The target was an ArsR/SmtB family transcription factor from Methanosarcina.

Target sequence: MTSKKASEIFSALGHPIRLKIAYFLSQRDHCVCELIFKLNERQNLVSHHLAILKNCGIIEAYNSSKWRFYRLNSEFAGILKTISQVQNKKLE

Starting minibinder: DQMYVELAQNPDLLIAYKLGLLPRVLAKAEERAKARGVDVNEEKMRVAVEYFANNGDAFKGVAEAKSPEEAGEAVQRHVERWERYLQ

Modelled complex:
């Protein structure tokens, strides 16, 4: 991984909403409506942060039935495992 | 000095080093939260967000460096910032 790509990835995770999205997706894939509900944020704001994460390659979108789903890019499993440890304690 | 230059030239090693430090950073955040009487999980989240933002800045400094020495200095500044936090 290049230093520039690493910079973009870590900077994208340096936002509370995006860090929460990464945490939720580290547990399982989510549709956009689940993320909106769990984040308790407006749809446009959630979509904005999803686009940022997708554009730097942290997450991927796919369609299943009539729903748009998101999942983690497998390359970042180790990074997101560390995030999951932080967020699991918050959710307790 | 030489450690920082090596880390700057090996992005995967720098990633591992920075992520390896994260548990100590979070343990310090928990210690400080308890001492101040603030919510531990909120403080750990706040510190984690800042830590990830600072990691991005370190890698940006390495990517923009014009010499191995400049890249090493970029790594050193970010490592020393978080080492001071751990004191």
């Amino acid at each position: 991984m290049t230093s520039k790509k690493a910079s973009e990835i870590f900077s994208a995770l340096g936002h509370p909403i995006r860090l929460k999205i990464a945490y939720f997706l580290s547990q399982r894939d989510h549709c956009v409506c689940e993320l909106i509900f769990k984040l308790n944020e407006r749809q446009n704001l959630v979509s904005h942060h999803l686009a940022i994460l997708k554009n730097c390659g942290i997450i991927e979108a796919y369609n299943s039935s009539k729903w748009r789903f998101y999942r983690l890019n497998s390359e970042f499993a180790g990074i997101l495992k560390t995030i999951s440890q932080v967020q699991n304690k918050k959710l307790e | 000095d030489q450690m920082y230059v090596e880390l700057a030239q090996n992005p995967d090693l720098l990633i591992a080093y920075k992520l390896g430090l994260l548990p100590r950073v979070l343990a310090k955040a928990e210690e400080r939260a308890k001492a101040r009487g603030v919510d531990v999980n909120e403080e750990k989240m706040r510190v984690a967000v800042e830590y990830f933002a600072n990691n991005g800045d370190a890698f940006k400094g390495v990517a923009e460096a014009k010499s191995p020495e400049e890249a090493g200095e970029a790594v050193q500044r970010h490592v020393e910032r978080w080492e001071r936090y751990l004191q």

All structures and binding outcomes described here were computed predictions, and none was measured.

## Design 1: I15T

The first mutation, I15T, fell in the binder's second helix, where the isoleucine rested against M1, A6 and F10 of the target.

The design was predicted to bind far worse than the start and was dropped. It had no reliable docking arrangement, so its new contacts could not be read. Threonine is branched like isoleucine but smaller and more polar, and it probably made a poor partner for this nonpolar patch.

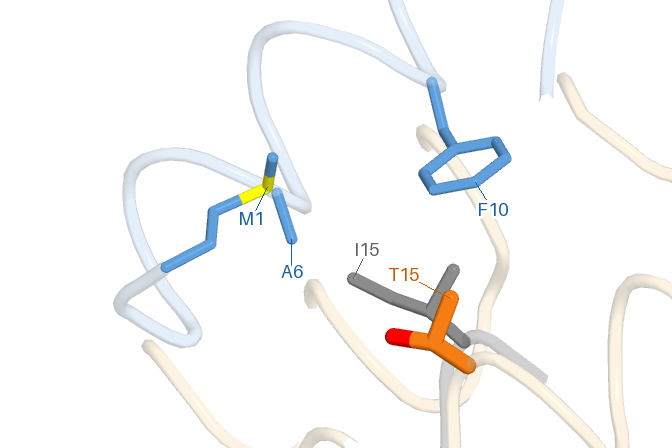
I15T overlaid on the starting pose near target M1, A6 and F10, with the old side chain in gray, the new one in orange and target residues in blue. The close-ups each come from a single predicted structure, whose polar contacts are dashed; the text follows the consensus of the predictions, so the two can differ.

## Design 2: P11L

P11L changed a proline in the same helix that only grazed the target's first residues, M1, T2 and S3.

This mutation was predicted to strengthen binding by a large margin, and the design became the running best. The leucine settled against those same residues. In the third helix, the binder's N41 gained contact with target Q87 and a hydrogen bond to the backbone of N88, while V49 reached target L19 and M45 let go of target P16. Closer packing may have helped, but so may the removal of proline, which restricts the backbone and cannot donate a backbone hydrogen bond.

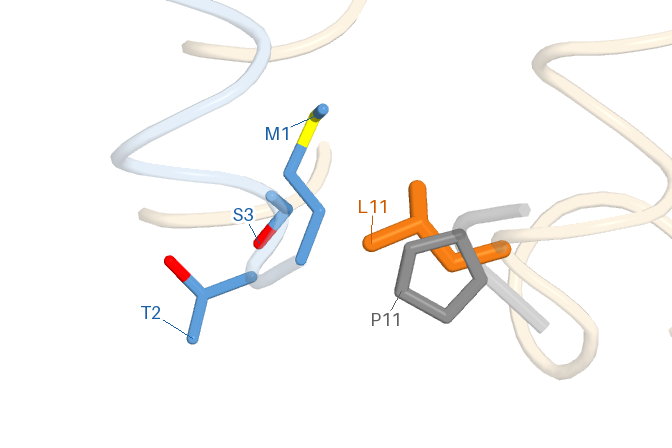
P11L beside target M1, T2 and S3.

## Design 3: L19M

The binder's L19, also in the second helix, lay against target F10 and I79. L19M replaced it with a longer, unbranched side chain.

The result was expected to be a much weaker binder, and the leucine stayed. The methionine touched target P16 instead of the leucine's partners. The binder's L11 also lost target S3, and L22 lost target T82. Since both side chains are hydrophobic, shape was the likelier problem: methionine may not have fitted the space that a compact leucine filled.

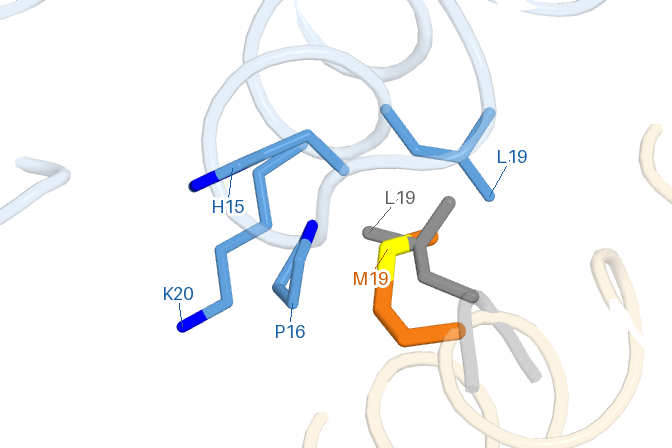
L19M in the binder, with the old binder overlaid on the new pose, near target H15, P16, L19 and K20.

## Design 4: K44R and A53I

K44R and A53I both altered the third helix. K44 lay along target V86 and hydrogen bonded to N88 and the backbone of Q85, while A53 only brushed target F10 and G14.

The pair was predicted to destabilize the complex severely and was discarded. No dependable pose emerged. Arginine kept the charge but may have disturbed the hydrogen bond geometry, or isoleucine may have been too bulky so near the target. The two effects could not be separated.

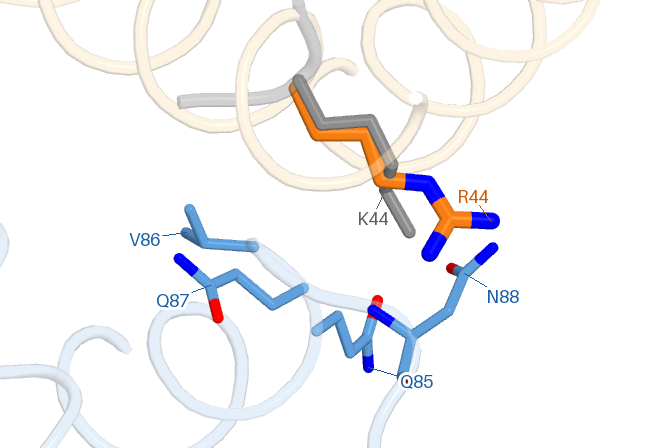
K44R overlaid on the earlier pose near target Q85, V86, Q87 and N88.

## Design 5: A48S and F59H

A48S and F59H each made a side chain in the third helix more polar. A48 sat against target V86, and F59 covered target A6, S7 and F10.

By the score, this design was far inferior to the running best, which stood. Both new residues kept their predecessors' partners, but the binder's L22 lost target T82, N41 lost target Q87, and K44 lost its hydrogen bond to target Q85. Burying a hydroxyl or a histidine ring against nonpolar groups means shedding water for little return, so either mutation could have been costly.

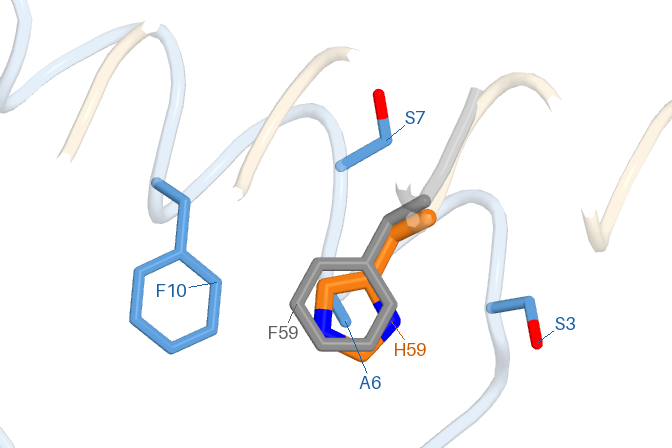
F59H beside target S3, A6, S7 and F10.

## Design 6: P23E and V49T

P23E replaced a proline in the second helix that hardly reached target Q85. V49T changed a valine in the third helix that contacted target G14, H15, P16 and L19.

The design was predicted to bind better, and both mutations entered the running best. The glutamate rested against target Q85. The threonine stayed on the G14 to P16 stretch but no longer touched target L19, and the binder's N41 added side-chain packing with target N88. Removing another proline may have eased the helix, and threonine may have suited a partly polar patch while keeping valine's shape. Neither mutation was tested alone.

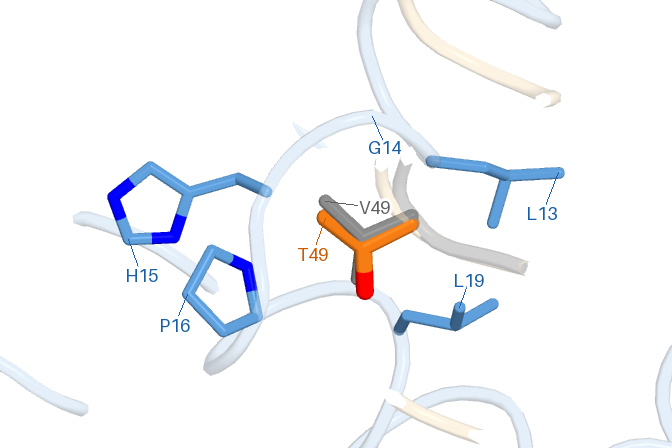
V49T near target L13, G14, H15, P16 and L19.

## Design 7: K18L and N55M

K18L and N55M introduced hydrophobic residues into the second and third helices, respectively. K18 had no lasting contact with the target, whereas N55 leaned on target F10.

Together they were predicted to stabilize the complex, giving a new running best. M55 remained on target F10, and L18 stayed clear of the target. The binder's I15 picked up target F10 while its L19 left that ring; L11 lost target M1, and A53 lost target G14. Methionine is a more natural partner than asparagine for an aromatic ring, though the leucine could also have contributed through the binder's own fold.

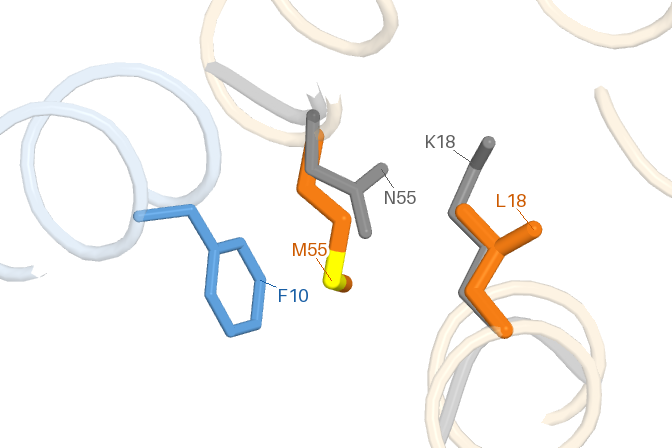
N55M and K18L, shown with target F10.

## Design 8: F59Y and K60L

F59Y and K60L changed neighbors in the third helix. F59 now spanned target S3, A6, S7 and F10, and K60 skimmed target S7.

Predicted binding was essentially unchanged, so neither mutation was kept. The tyrosine covered the same surface, and the leucine was as peripheral as the lysine. Unlike histidine, tyrosine retains the six-membered carbon ring, which may have been the feature that mattered here.

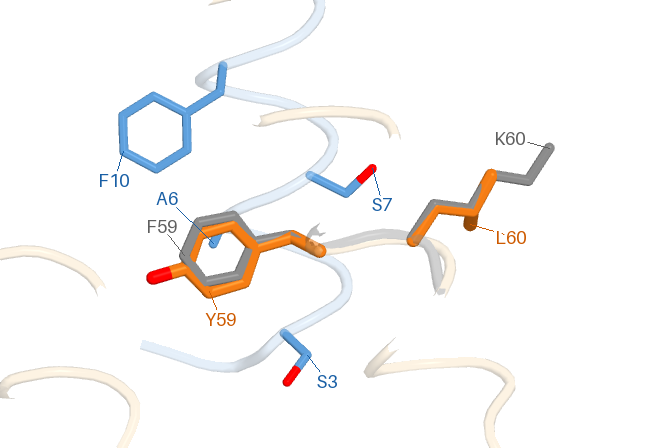
F59Y and K60L near target S3, A6, S7 and F10.

## Design 9: K44Y and G56Y

K44Y and G56Y put tyrosines into the third helix. K44 engaged target Q85, V86 and N88, and the backbone of G56 hydrogen bonded to target S7.

The mutations were predicted to weaken binding greatly and were rejected. The binder docked differently, with Y56 against target S26 and L80 and Y44 making no consistent contact. Glycine allows a very close approach between helices, so a large ring in its place plausibly blocked the original pose. Losing the lysine may have added to the damage.

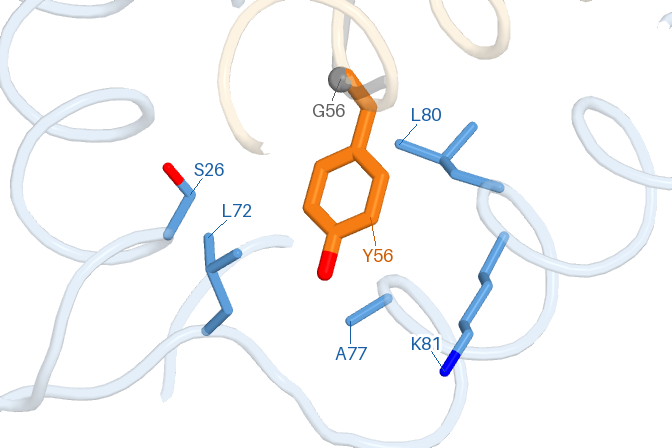
G56Y, with the old binder overlaid on the new pose, near target S26, L72, A77, L80 and K81.

## Design 10: K44T and F52Y

K44T shortened the side chain that reached target Q85, V86 and N88. F52Y added a hydroxyl to a ring in the third helix that nestled against target F10, L13 and L19.

This design was about level with the running best by the score and was not carried forward. T44 kept target V86 and hydrogen bonded to Q87, while Y52 kept the phenylalanine's contacts and hydrogen bonded to the backbone of target I79. In the second helix, E23 and L26 traded target Q85 for T82, L26 also reached target I83, and L19 lost target T82. The new hydrogen bonds may simply have offset those lost with the lysine.

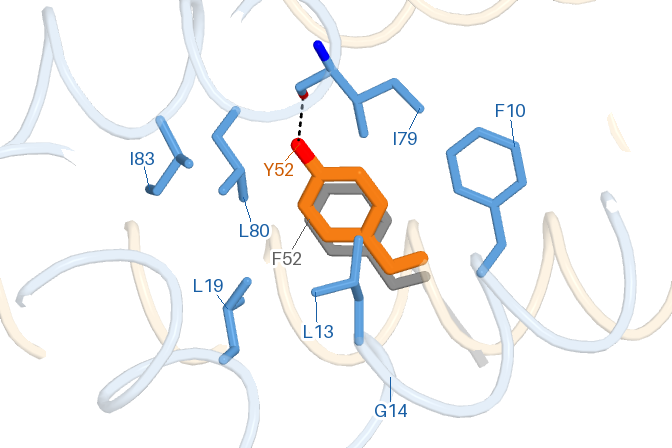
F52Y among target F10, L13, G14, L19, I79, L80 and I83.

## Design 11: K44Y and M45A

K44Y and M45A changed adjacent residues. K44 held the target's Q85, V86 and N88, and M45 stretched across target L19, K20, V86 and Q87.

The design was expected to be a weaker binder and was set aside. Y44 lay on target V86 and Q87 and hydrogen bonded to the latter, but A45 only grazed target L19 and L91. The binder's F52 gained target I79 and I83, while E23 and L26 lost target Q85. Alanine probably left empty the space that methionine had filled between two parts of the target, although the tyrosine may have shared the blame.

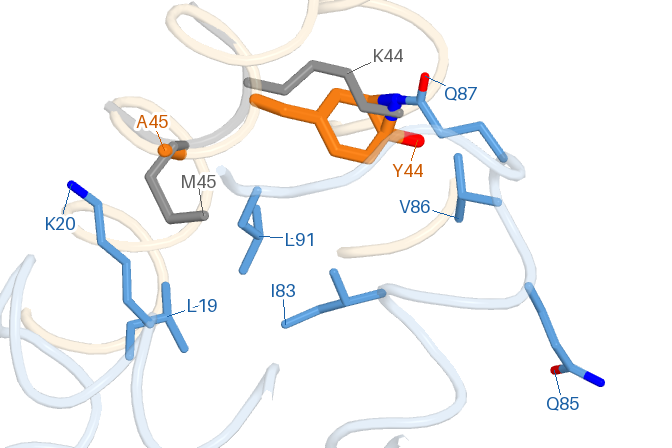
K44Y and M45A near target L19, K20, I83, Q85, V86, Q87 and L91.

## Design 12: L11V and D39S

L11V shortened the leucine that lay on target T2 and S3. D39S changed a loop residue with no regular target contact.

The predicted binding hardly moved, and the running best was retained. The valine touched target M1 as well as T2 and S3, and the serine stayed away from the interface. Position 11 apparently did not need leucine in particular.

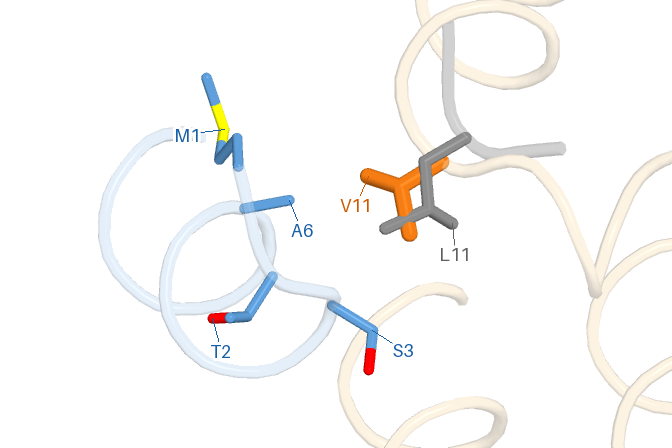
L11V near target M1, T2, S3 and A6.

## Design 13: E23H and K44L

E23H replaced the glutamate resting on target Q85. K44L removed the amino group from the position that contacted target Q85, V86 and N88.

The pair was predicted to bind worse and was not adopted. The pose shifted, placing H23 on target Q87 and leaving L44 without a stable partner. The binder's L19 and L22 lost target T82 and L26 lost target Q85, although L11 regained target M1. Leucine cannot make the lysine's side-chain hydrogen bonds, which may have loosened this edge, but the histidine could also have driven the shift.

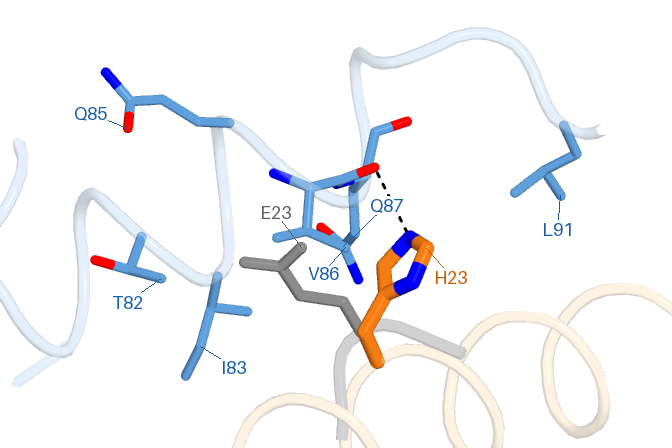
E23H near target T82, I83, Q85, V86, Q87 and L91.

## Design 14: L19N

L19N put a polar residue in place of the binder's leucine, which by now lay against target I79 and T82.

The mutation was predicted to leave binding about the same, and the leucine was retained. The asparagine kept target T82 and hydrogen bonded to the backbone of I79. The binder's E23 also gained a hydrogen bond to target Q85, and K44 reached target Q87. Asparagine resembles leucine in length and branching, so shape may have mattered more than hydrophobicity. That would also fit the methionine result, though it came from an earlier version of the binder.

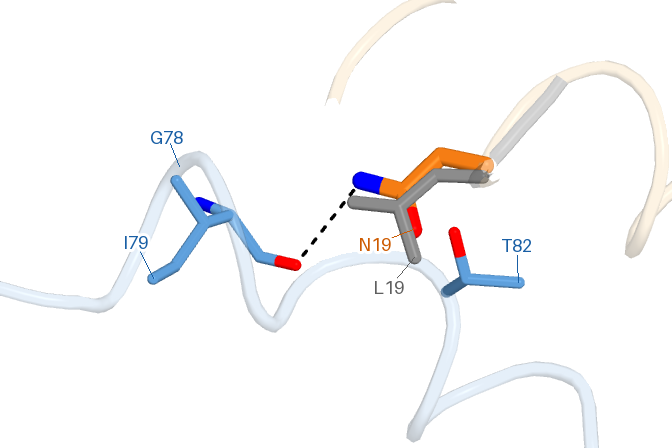
L19N beside target G78, I79 and T82.

## Design 15: L11A and L22M

L11A and L22M both changed the second helix, where L11 touched target T2 and S3 and L22 touched target T82.

The design was expected to bind about as well as the running best, which stayed in place. M22 kept target T82. A11 made only glancing contact with target M1, T2 and S3, while the binder's D12 gained a hydrogen bond to the backbone of M1. With both valine and alanine tolerated, the earlier gain at position 11 probably owed more to losing proline than to leucine's packing, though compensation by the other changes could not be excluded.

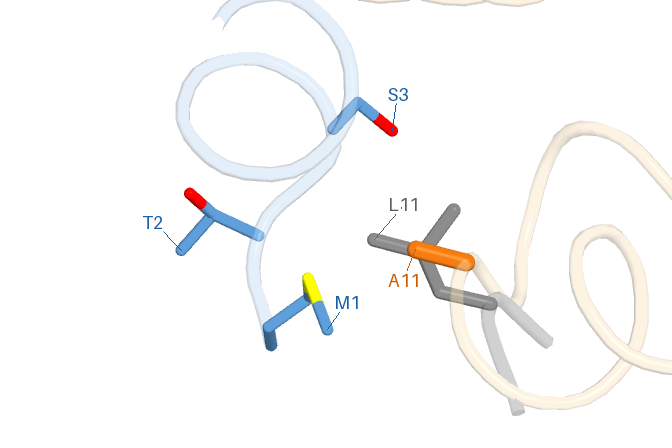
L11A beside target M1, T2 and S3.

## Design 16: E30S and G56V

E30S shortened a glutamate in the second helix that hydrogen bonded to target N88. G56V added a branched side chain where the binder's backbone hydrogen bonded to target S7.

These mutations were predicted to destabilize the complex substantially and were dropped. S30 had no persistent contact, and V56 pressed on target F10 and S11 without the glycine's hydrogen bond. The binder's L19 gained target G78, but L26 lost target Q85 and A63 lost target K4. As with tyrosine, crowding at position 56 was a likely cause, although the lost bond to N88 may also have counted.

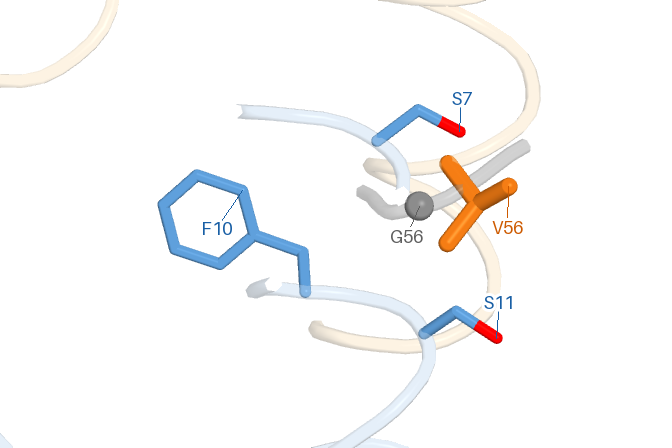
G56V near target S7, F10 and S11.

## What the target wants from a binder

The best design overall was design 7, carrying P11L, K18L, P23E, V49T and N55M. It was predicted to bind far better than the start, with a confidently modelled interface.

Final sequence: DQMYVELAQNLDLLIAYLLGLLERVLAKAEERAKARGVDVNEEKMRVATEYFANMGDAFKGVAEAKSPEEAGEAVQRHVERWERYLQ

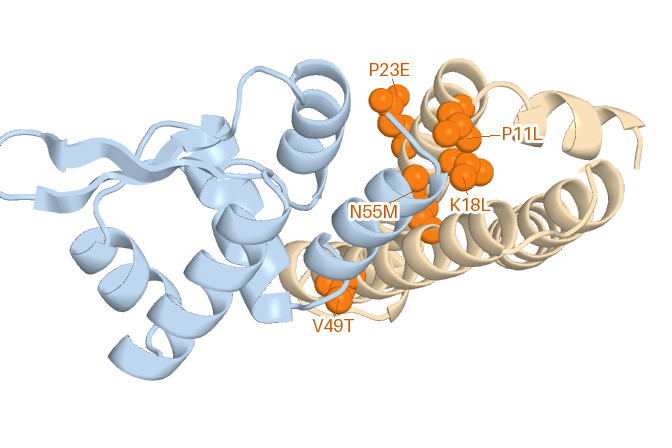
The whole final complex, with the target in pale blue, the binder in pale orange and the side chains that differ from the start as orange spheres.

The predictions favored a largely nonpolar cover for target F10, supplied by the binder's I15, F52, M55 and F59. Threonine at 15 fared very poorly, as did histidine at 59 when paired with serine at 48. Tyrosine was tolerated at 52 and 59, each alongside another mutation. Glycine was preferred at 56, close to target S7, and both designs with a larger residue there were predicted to bind far worse.

Along the target's I79 to N88 stretch, the predictions favored a compact side chain at binder position 19, either leucine or asparagine but not methionine. L22, L26 and A48 provided nonpolar packing there, and the long M45 bridged to target L19 and K20. E30, N41 and K44 supplied hydrogen bonds at the polar edge. Lysine was the safest choice at 44, where only the design with threonine held level, though every replacement came with a second mutation.

Elsewhere, the predictions favored avoiding proline at binder position 11, where side-chain size seemed to matter little, and pairing glutamate at 23 with threonine at 49, facing target Q85 and the G14 to P16 stretch, respectively.